Engineer: A lone arginine stands out among the uncharged residues of this site on a polyketide cyclase/dehydrase from Nitratireductor. The target sequence is MMSVAPAVADEAPPVDPGRDAVHQRHVRNGSVDPSAPVQASGEITIAAPPAKVWSVLSDVRNWPSIRSDIGDVAGDPEASPDAVFTWSTSGVRLTSKFGVVEPGRKLTWTTSLPGLVMAHEYRFEPDGAGGTRILCRESLWAPTVAPQIDDDELRSRIRSWLEGIKALAERS

The starting design, a 76-residue minibinder, is DDDDDDDSSSSRVRRFLRKILNSLIRAYFKLAQIIQELAEDEDSGFSEEEIREMRAGLDKLFDNLFRKVRRAMRRA

In silico complex, binder last:
Amino acid sequence: MMSVAPAVADEAPPVDPGRDAVHQRHVRNGSVDPSAPVQASGEITIAAPPAKVWSVLSDVRNWPSIRSDIGDVAGDPEASPDAVFTWSTSGVRLTSKFGVVEPGRKLTWTTSLPGLVMAHEYRFEPDGAGGTRILCRESLWAPTVAPQIDDDELRSRIRSWLEGIKALAERS
Amino acid sequence: DDDDDDDSSSSRVRRFLRKILNSLIRAYFKLAQIIQELAEDEDSGFSEEEIREMRAGLDKLFDNLFRKVRRAMRRA
């Protein structure tokens, strides 16, 4: 039986530990960082049951099918509290950690790399017609890069991501 | 093509500058990642202070580059 006390070898130390700690606290509380300089939200309605929509997002191995520039998924890619996974987009490697995991209802996680920390909050609600409404919020802390990615750009990226989730979840 | 404002010379310059900006953003993160890998490799021979100085230098360089591109975008 493994001890729960020692650091696990697959959990790398945070790159920006103070910023990581703040974002981790918020995602464990089911939210994003309201003090982050860049924030945006989005929503979409998907013609698929909440359990199916949940399964698309909560297993990171599906992410390359949502957005084709995503790859190299490793670590613990199935959502569970505090699970850590790594992935890449456009040649940049990222580390993410799940916070709140409420199957079919809520999912939060952080994403980090040197110079960037994000928080992601996803809520899943029945739409009353057998489908699902996703409500998404994101916060972004990246002091050198954030002036180049304003709230409108982040909102556009959220919309594109949500459309990818919709497309995958609605496949038969 | 006088019906499409997106084909103006100002719009083309701004789109070009945005492509440069996106390339610079990717370069920034790749370099920041390399510096972090050096920090995690104790055999690299870099002290914590040297790593901190490299990170600060990277941030300063790219902050200046980003400001210049943004200024050019506003003038376009």
């Amino acid at each position: 039986m493994m001890s729960v006390a020692p650091a696990v070898a697959d959990e790398a130390p945070p790159v920006d530990p103070g910023r990581d700690a703040v974002h981790q606290r918020h995602v464990r509380n089911g939210s994003v960082d309201p003090s982050a300089p860049v924030q945006a939200s989005g929503e979409i309605t998907i013609a698929a049951p909440p359990a199916k929509v949940w399964s698309v997002l909560s297993d990171v191995r599906n992410w390359p099918s949502i957005r084709s520039d995503i790859g190299d998924v490793a670590g613990d890619p199935e959502a569970s509290p505090d699970a850590v996974f790594t992935w890449s987009t456009s040649g940049v490697r990222l580390t993410s950690k799940f916070g709140v995991v409420e199957p079919g209802r809520k999912l939060t996680w952080t994403t980090s790399l040197p110079g960037l920390v994000m928080a992601h909050e996803y809520r899943f609600e029945p739409d009353g017609a057998g489908g699902t409404r996703i409500l998404c919020r994101e916060s972004l802390w990246a002091p050198t890069v954030a002036p180049q990615i304003d709230d409108d750009e982040l909102r556009s990226r959220i919309r594109s991501w949500l459309e990818g989730i919709k497309a995958l979840a609605e496949r038969s | 093509d006088d019906d499409d404002d997106d084909d103006s010379s100002s719009s083309r310059v701004r789109r070009f500058l945005r492509k440069i900006l996106n390339s610079l953003i990717r370069a920034y993160f790749k370099l920041a990642q390399i510096i972090q890998e050096l920090a995690e490799d104790e055999d690299s021979g870099f002290s914590e202070e040297e790593i901190r100085e490299m990170r600060a230098g990277l941030d300063k360089l790219f902050d200046n580059l980003f400001r210049k591109v943004r200024r050019a975008m506003r003038r376009a």

How do they meet?

Analyst: All structures and outcomes here are computed, and real binding may differ. The binder uses two helices. On the first, Phe29 rests against the target's Val92, Leu113, Leu116 and Val145, while Gln33 and Glu37 engage that arginine, Arg93. The second runs past the target's Thr144 and Gln148. Each design is compared with the parent, the best so far.

Engineer: What comes of changing the binder's aspartate 7 to proline and aspartate 63 to arginine?

Analyst: The modelled interface deteriorates sharply. Asp7 lies in a loop with no lasting target contact, and Asp63, on the second helix, only grazes the target's Thr144. The new design cannot be placed reliably, and neither mutation can be blamed separately.

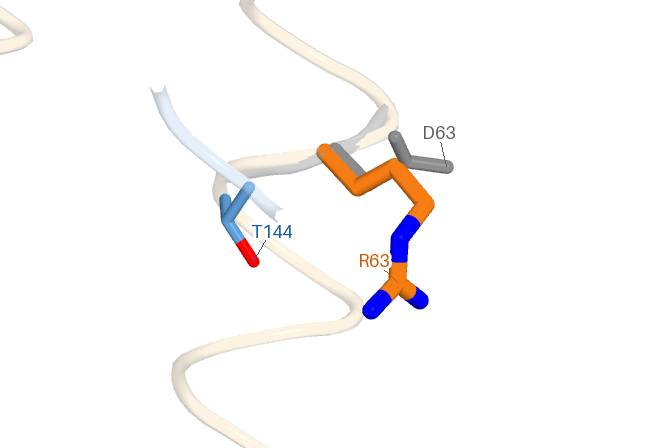
Aspartate 63 to arginine near Thr144, overlaid on the parent's pose, with the old side chain gray, the new one orange and the target blue. These views use one predicted model apiece and draw its polar contacts as dashes; the description keeps to bonds found in a majority of the models.

Engineer: And asparagine 22 to arginine?

Analyst: That design is expected to be a much weaker binder. Asn22, on the first helix, has no regular partner on the target, yet with arginine there the docking becomes uncertain. The contacts don't explain the loss.

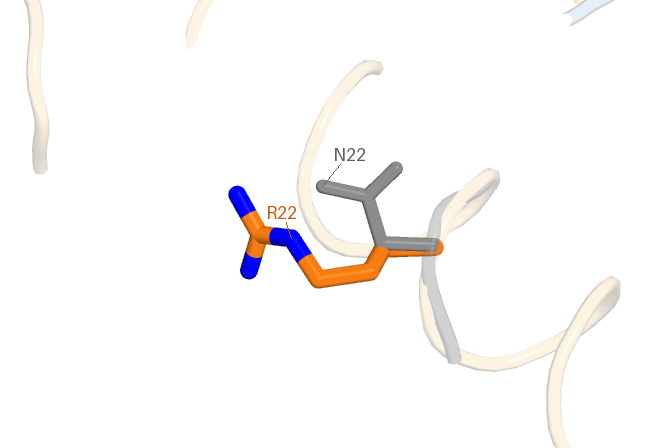
Asparagine 22 to arginine, overlaid on the parent's pose, with no target residue close enough to draw.

Engineer: Suppose asparagine 22 to arginine comes with arginine 55 to tyrosine.

Analyst: The pair is about level with the parent by the score. Arg22 now forms a salt bridge with the target's Glu153. On the second helix, Arg55 only skims the target's Val15 and Asp16, whereas Tyr55 lies against Val15 and Pro114. The tyrosine seems to offset the cost of Arg22, but the parent stays.

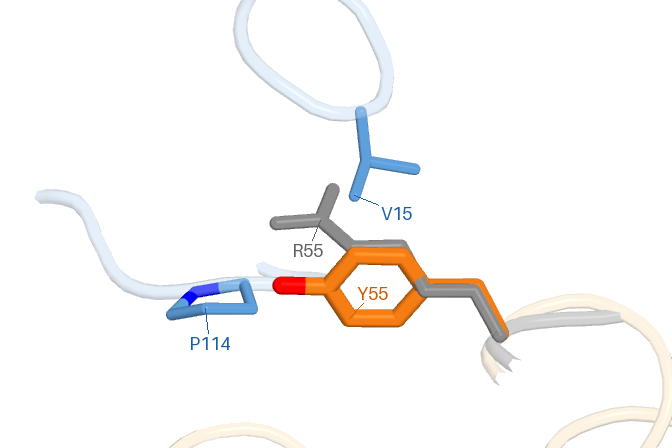
Arginine 55 to tyrosine beside Val15 and Pro114, with the old binder overlaid on the new pose.

Engineer: What does arginine 55 to tyrosine do alone?

Analyst: Predicted binding is essentially unchanged. The ring meets the target's Pro14, Val15 and Pro114, nonpolar partners that suit it, and the binder's Phe29 picks up the target's Gly115. More contact need not mean a better design, and the mutation is not kept.

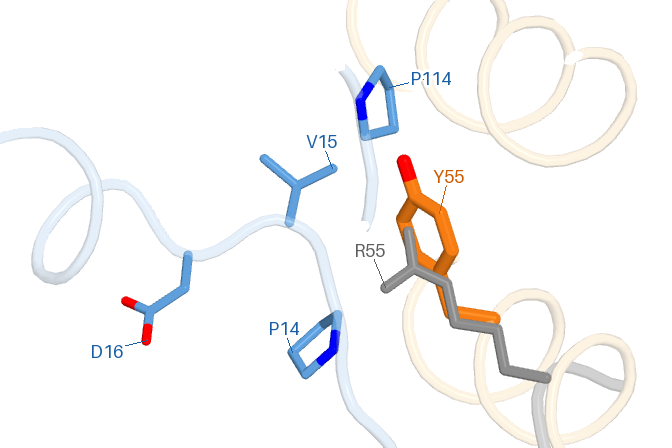
Arginine 55 to tyrosine with Pro14, Val15, Asp16 and Pro114.

Engineer: How about phenylalanine 29 to tyrosine?

Analyst: It is predicted to diminish binding greatly. Phe29 sits in the target's hydrophobic cluster of valines and leucines, and the tyrosine version finds no dependable pose. Tyrosine adds only a hydroxyl, but burying that group without a hydrogen-bond partner is costly, and the space may also be too tight.

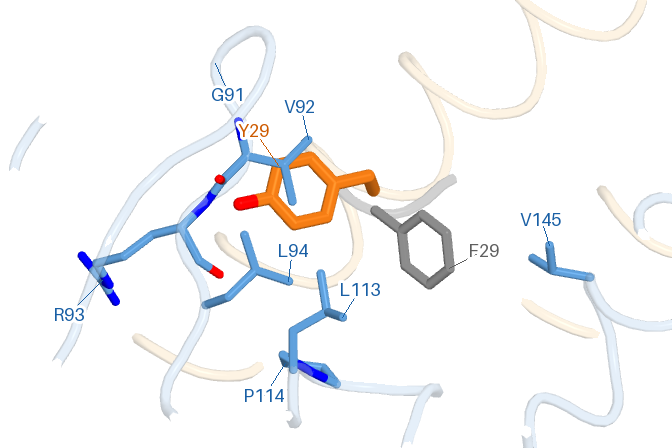
Phenylalanine 29 to tyrosine among residues including Val92, Leu113 and Val145, overlaid on the parent's pose.

Engineer: What about isoleucine 25 to histidine?

Analyst: This design is far inferior by the score. Ile25, a helical turn from Phe29, leans on the target's Val145 and Gln148, and with histidine no convincing complex emerges. A flat, polar ring is probably a poor substitute for branched hydrocarbon against a valine.

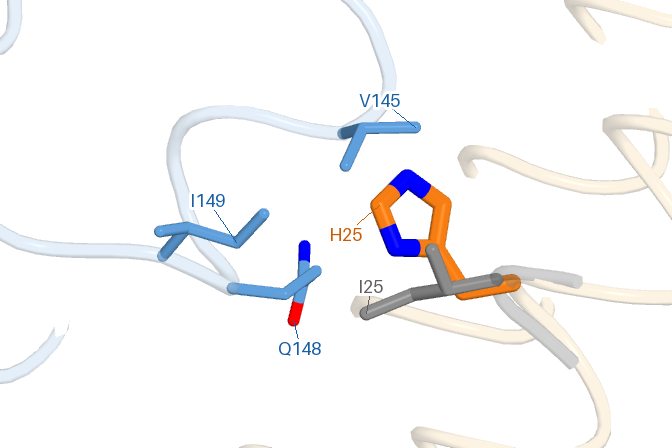
Isoleucine 25 to histidine near Val145, Gln148 and Ile149, overlaid on the parent's pose.

Engineer: Take alanine 32 to methionine with glutamate 37 to glutamine.

Analyst: The modelled interface holds roughly steady. Both are on the first helix. Met32 touches the target's Pro114 as alanine does, and Phe29 again gains Gly115, but neutral Gln37 gives up the salt bridge to Arg93. Either the bridge is dispensable or the other changes compensate. The parent remains.

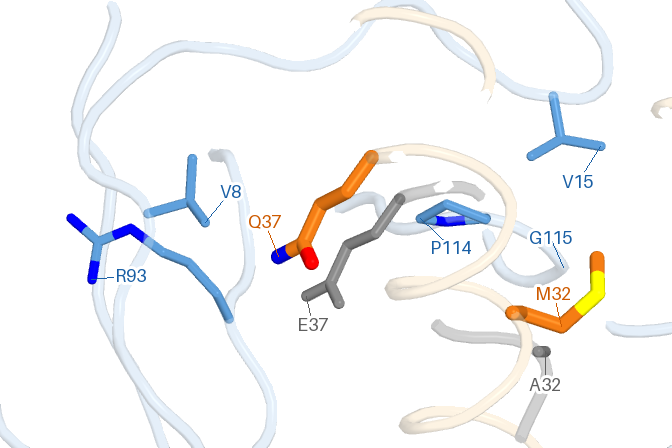
Alanine 32 to methionine and glutamate 37 to glutamine, with residues including Arg93, Pro114 and Gly115.

Engineer: And aspartate 63 to tyrosine?

Analyst: A far weaker binder is expected. The parent's Asp63 hardly reaches Thr144, yet this mutation alone leaves the binder without a trustworthy placement. Tyrosine, like the earlier arginine, is larger and removes a negative charge. Either property could matter, though so faint a contact cannot tell us which.

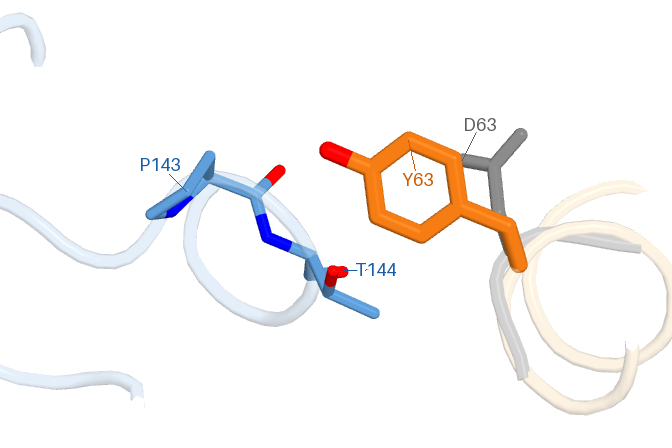
Aspartate 63 to tyrosine by Pro143 and Thr144, overlaid on the parent's pose.

Engineer: What happens with glutamate 37 to tyrosine and arginine 70 to leucine?

Analyst: Together they make the modelled interface deteriorate severely. In the parent, Glu37 pairs with Arg93, while Arg70, on the second helix, hydrogen-bonds to the backbone of the target's Pro147 and rests on Gln148. Tyrosine cannot make that salt bridge, nor leucine that hydrogen bond. The pose becomes unreliable, and their shares of the loss are unknown.

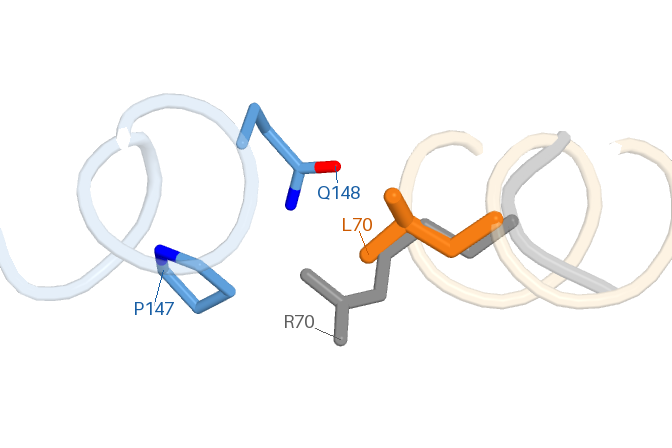
Arginine 70 to leucine near Pro147 and Gln148, overlaid on the parent's pose.

Engineer: Now pair aspartate 63 to lysine with arginine 70 to leucine.

Analyst: By the score, that is greatly inferior, and no clear binding mode appears. Lysine reverses the charge near Thr144, and leucine again lacks a side-chain donor for Pro147. Both changes are plausible causes.

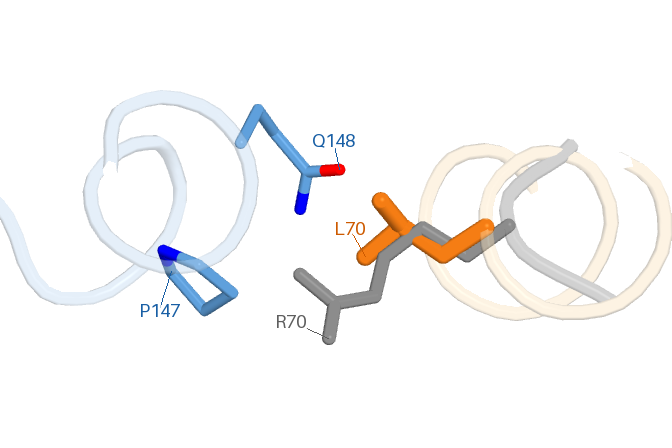
Arginine 70 to leucine, from the design with Lys63, overlaid on the parent's pose beside Pro147 and Gln148.

Engineer: How do lysine 30 to arginine and aspartate 59 to glutamate fare?

Analyst: They are predicted to diminish binding heavily. Lys30, on the first helix, lies against the target's Gly91, and Asp59, on the second, hydrogen-bonds to Thr144. Both charges survive, but the docking turns doubtful. A broader tip at 30 or extra length at 59 may spoil a close fit.

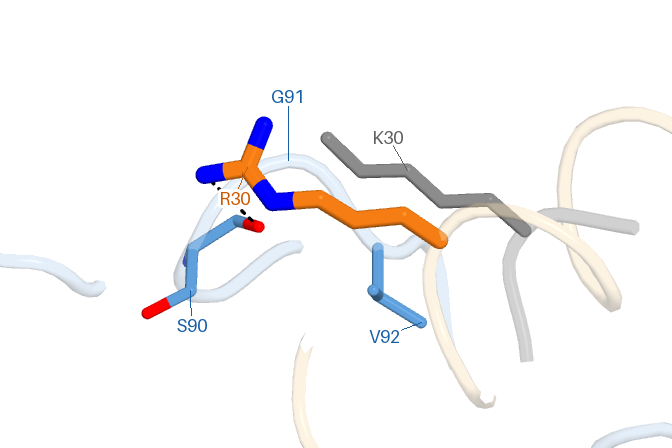
Lysine 30 to arginine with Ser90, Gly91 and Val92.

Engineer: What of arginine 26 to isoleucine with glutamate 37 to aspartate?

Analyst: The modelled interface improves, and this becomes the parent. On the first helix, Arg26 only brushes the target's Ser90, whereas Ile26 settles against it. Asp37 keeps the Arg93 salt bridge with a shorter side chain, and Gln33 gains contact with Pro114. Both replacements are less flexible and may give up less freedom on binding, but neither earns the credit alone.

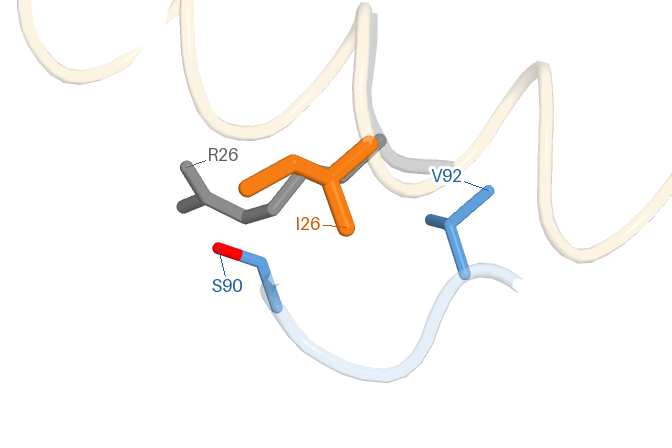
Arginine 26 to isoleucine beside Ser90 and Val92.

Engineer: On that parent, what about leucine 21 to isoleucine and arginine 70 to tyrosine?

Analyst: The result is expected to be a considerably weaker binder, with no credible pose. The parent's Leu21, on the first helix, touches Gln148, and Arg70 bonds to the Pro147 backbone. Isoleucine branches closer to the helix and tyrosine is stiffer than arginine, so either contact could suffer.

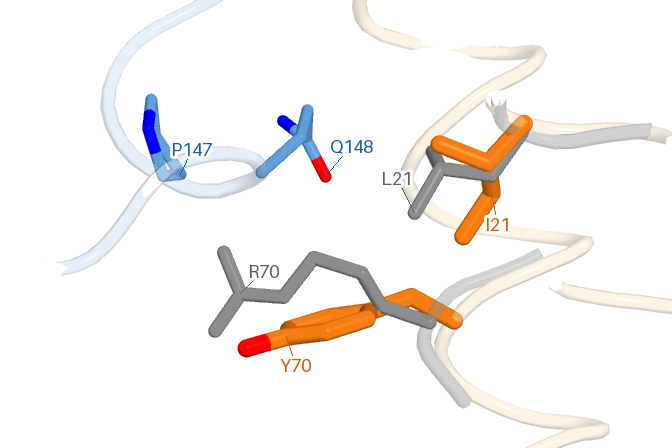
Arginine 70 to tyrosine and leucine 21 to isoleucine near Pro147 and Gln148, overlaid on the parent's pose.

Engineer: And arginine 70 to glutamine by itself?

Analyst: It is markedly inferior by the score, and its placement is uncertain. Glutamine can donate hydrogen bonds, but it is shorter and uncharged, and may not reach Pro147. This isolates position 70 and suggests that arginine's reach or charge matters, consistent with the leucine and tyrosine designs.

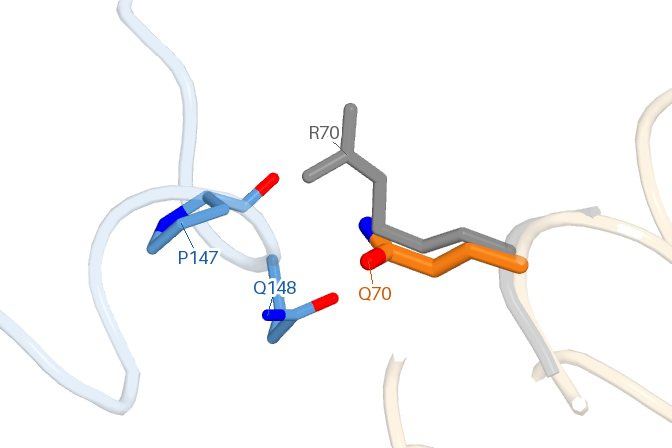
Arginine 70 to glutamine by Pro147 and Gln148, overlaid on the parent's pose.

Engineer: Consider glutamate 40 to lysine with phenylalanine 62 to glutamine.

Analyst: The modelled interface deteriorates badly. Glu40, on the first helix, has marginal contact with the target's Ala12 and Pro13, and Lys40 has no stable partner. Phe62, on the second, only edges up to Thr144, but Gln62 hydrogen-bonds to Arg93, including its backbone, and touches Pro114. Those bonds belong to a different pose. Perhaps the phenylalanine supports the original arrangement, though the charge reversal could also be responsible.

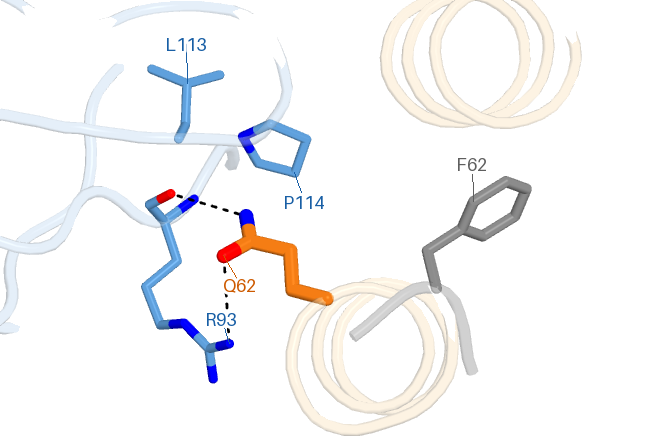
Phenylalanine 62 to glutamine with Arg93, Leu113 and Pro114, the old binder overlaid on the new pose.

Engineer: What about glutamine 33 to asparagine?

Analyst: That is predicted to boost binding, and it is kept. In the current parent, Gln33 lies against Arg93 and Pro114 without the backbone hydrogen bond it has in the starting design. Asn33 lets go of Pro114, stays against Arg93 and restores that bond. Being one carbon shorter probably positions the amide better against the target's strand.

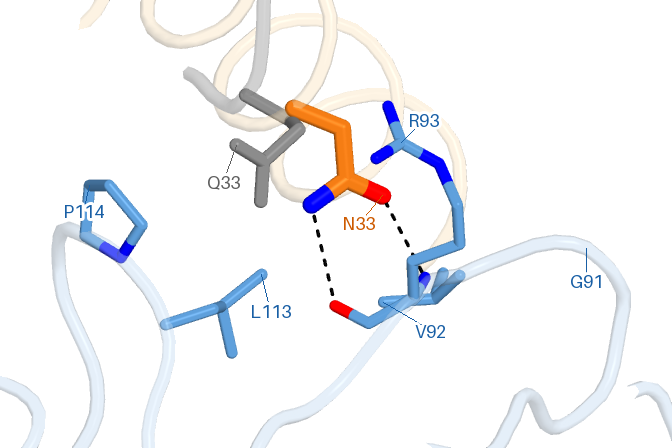
Glutamine 33 to asparagine with residues including Val92, Arg93 and Pro114.

Engineer: Which design is best overall?

Analyst: The one carrying Ile26, Asn33 and Asp37. It is far superior to the start by the score, and its interface is predicted with confidence. Its sequence is DDDDDDDSSSSRVRRFLRKILNSLIIAYFKLANIIQDLAEDEDSGFSEEEIREMRAGLDKLFDNLFRKVRRAMRRA

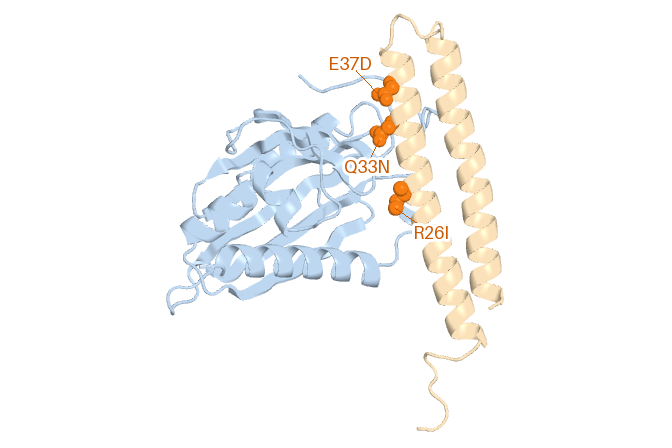
The final complex, with the target pale blue, the binder pale orange and the side chains that differ from the start as orange spheres.

Engineer: So what does this target want from a binder?

Analyst: The predictions favor a hydrophobic center: Phe29 against the target's Val92, Leu113, Leu116 and Val145, with Ile25 alongside. The binder's Leu21, Tyr28 and Phe66 cover the target's Thr144, Val145 and Gln148, although their individual value is untested. Around Arg93, the predictions favor a short amide at 33 for its backbone and, introduced together, a short acid at 37 and isoleucine at 26. They favor keeping Arg70, which hydrogen-bonds to Gln148 in the final model, and Asp63 despite its slight contact. Lys30 and Asp59 are safest left alone, since changing them together is costly.

They disfavor polar rings at 25 or 29, larger residues at 63, replacing Arg70, and arginine alone at 22. Extra bulk toward Pro114 brings no clear predicted gain, and new hydrogen bonds are no assurance when the pose shifts.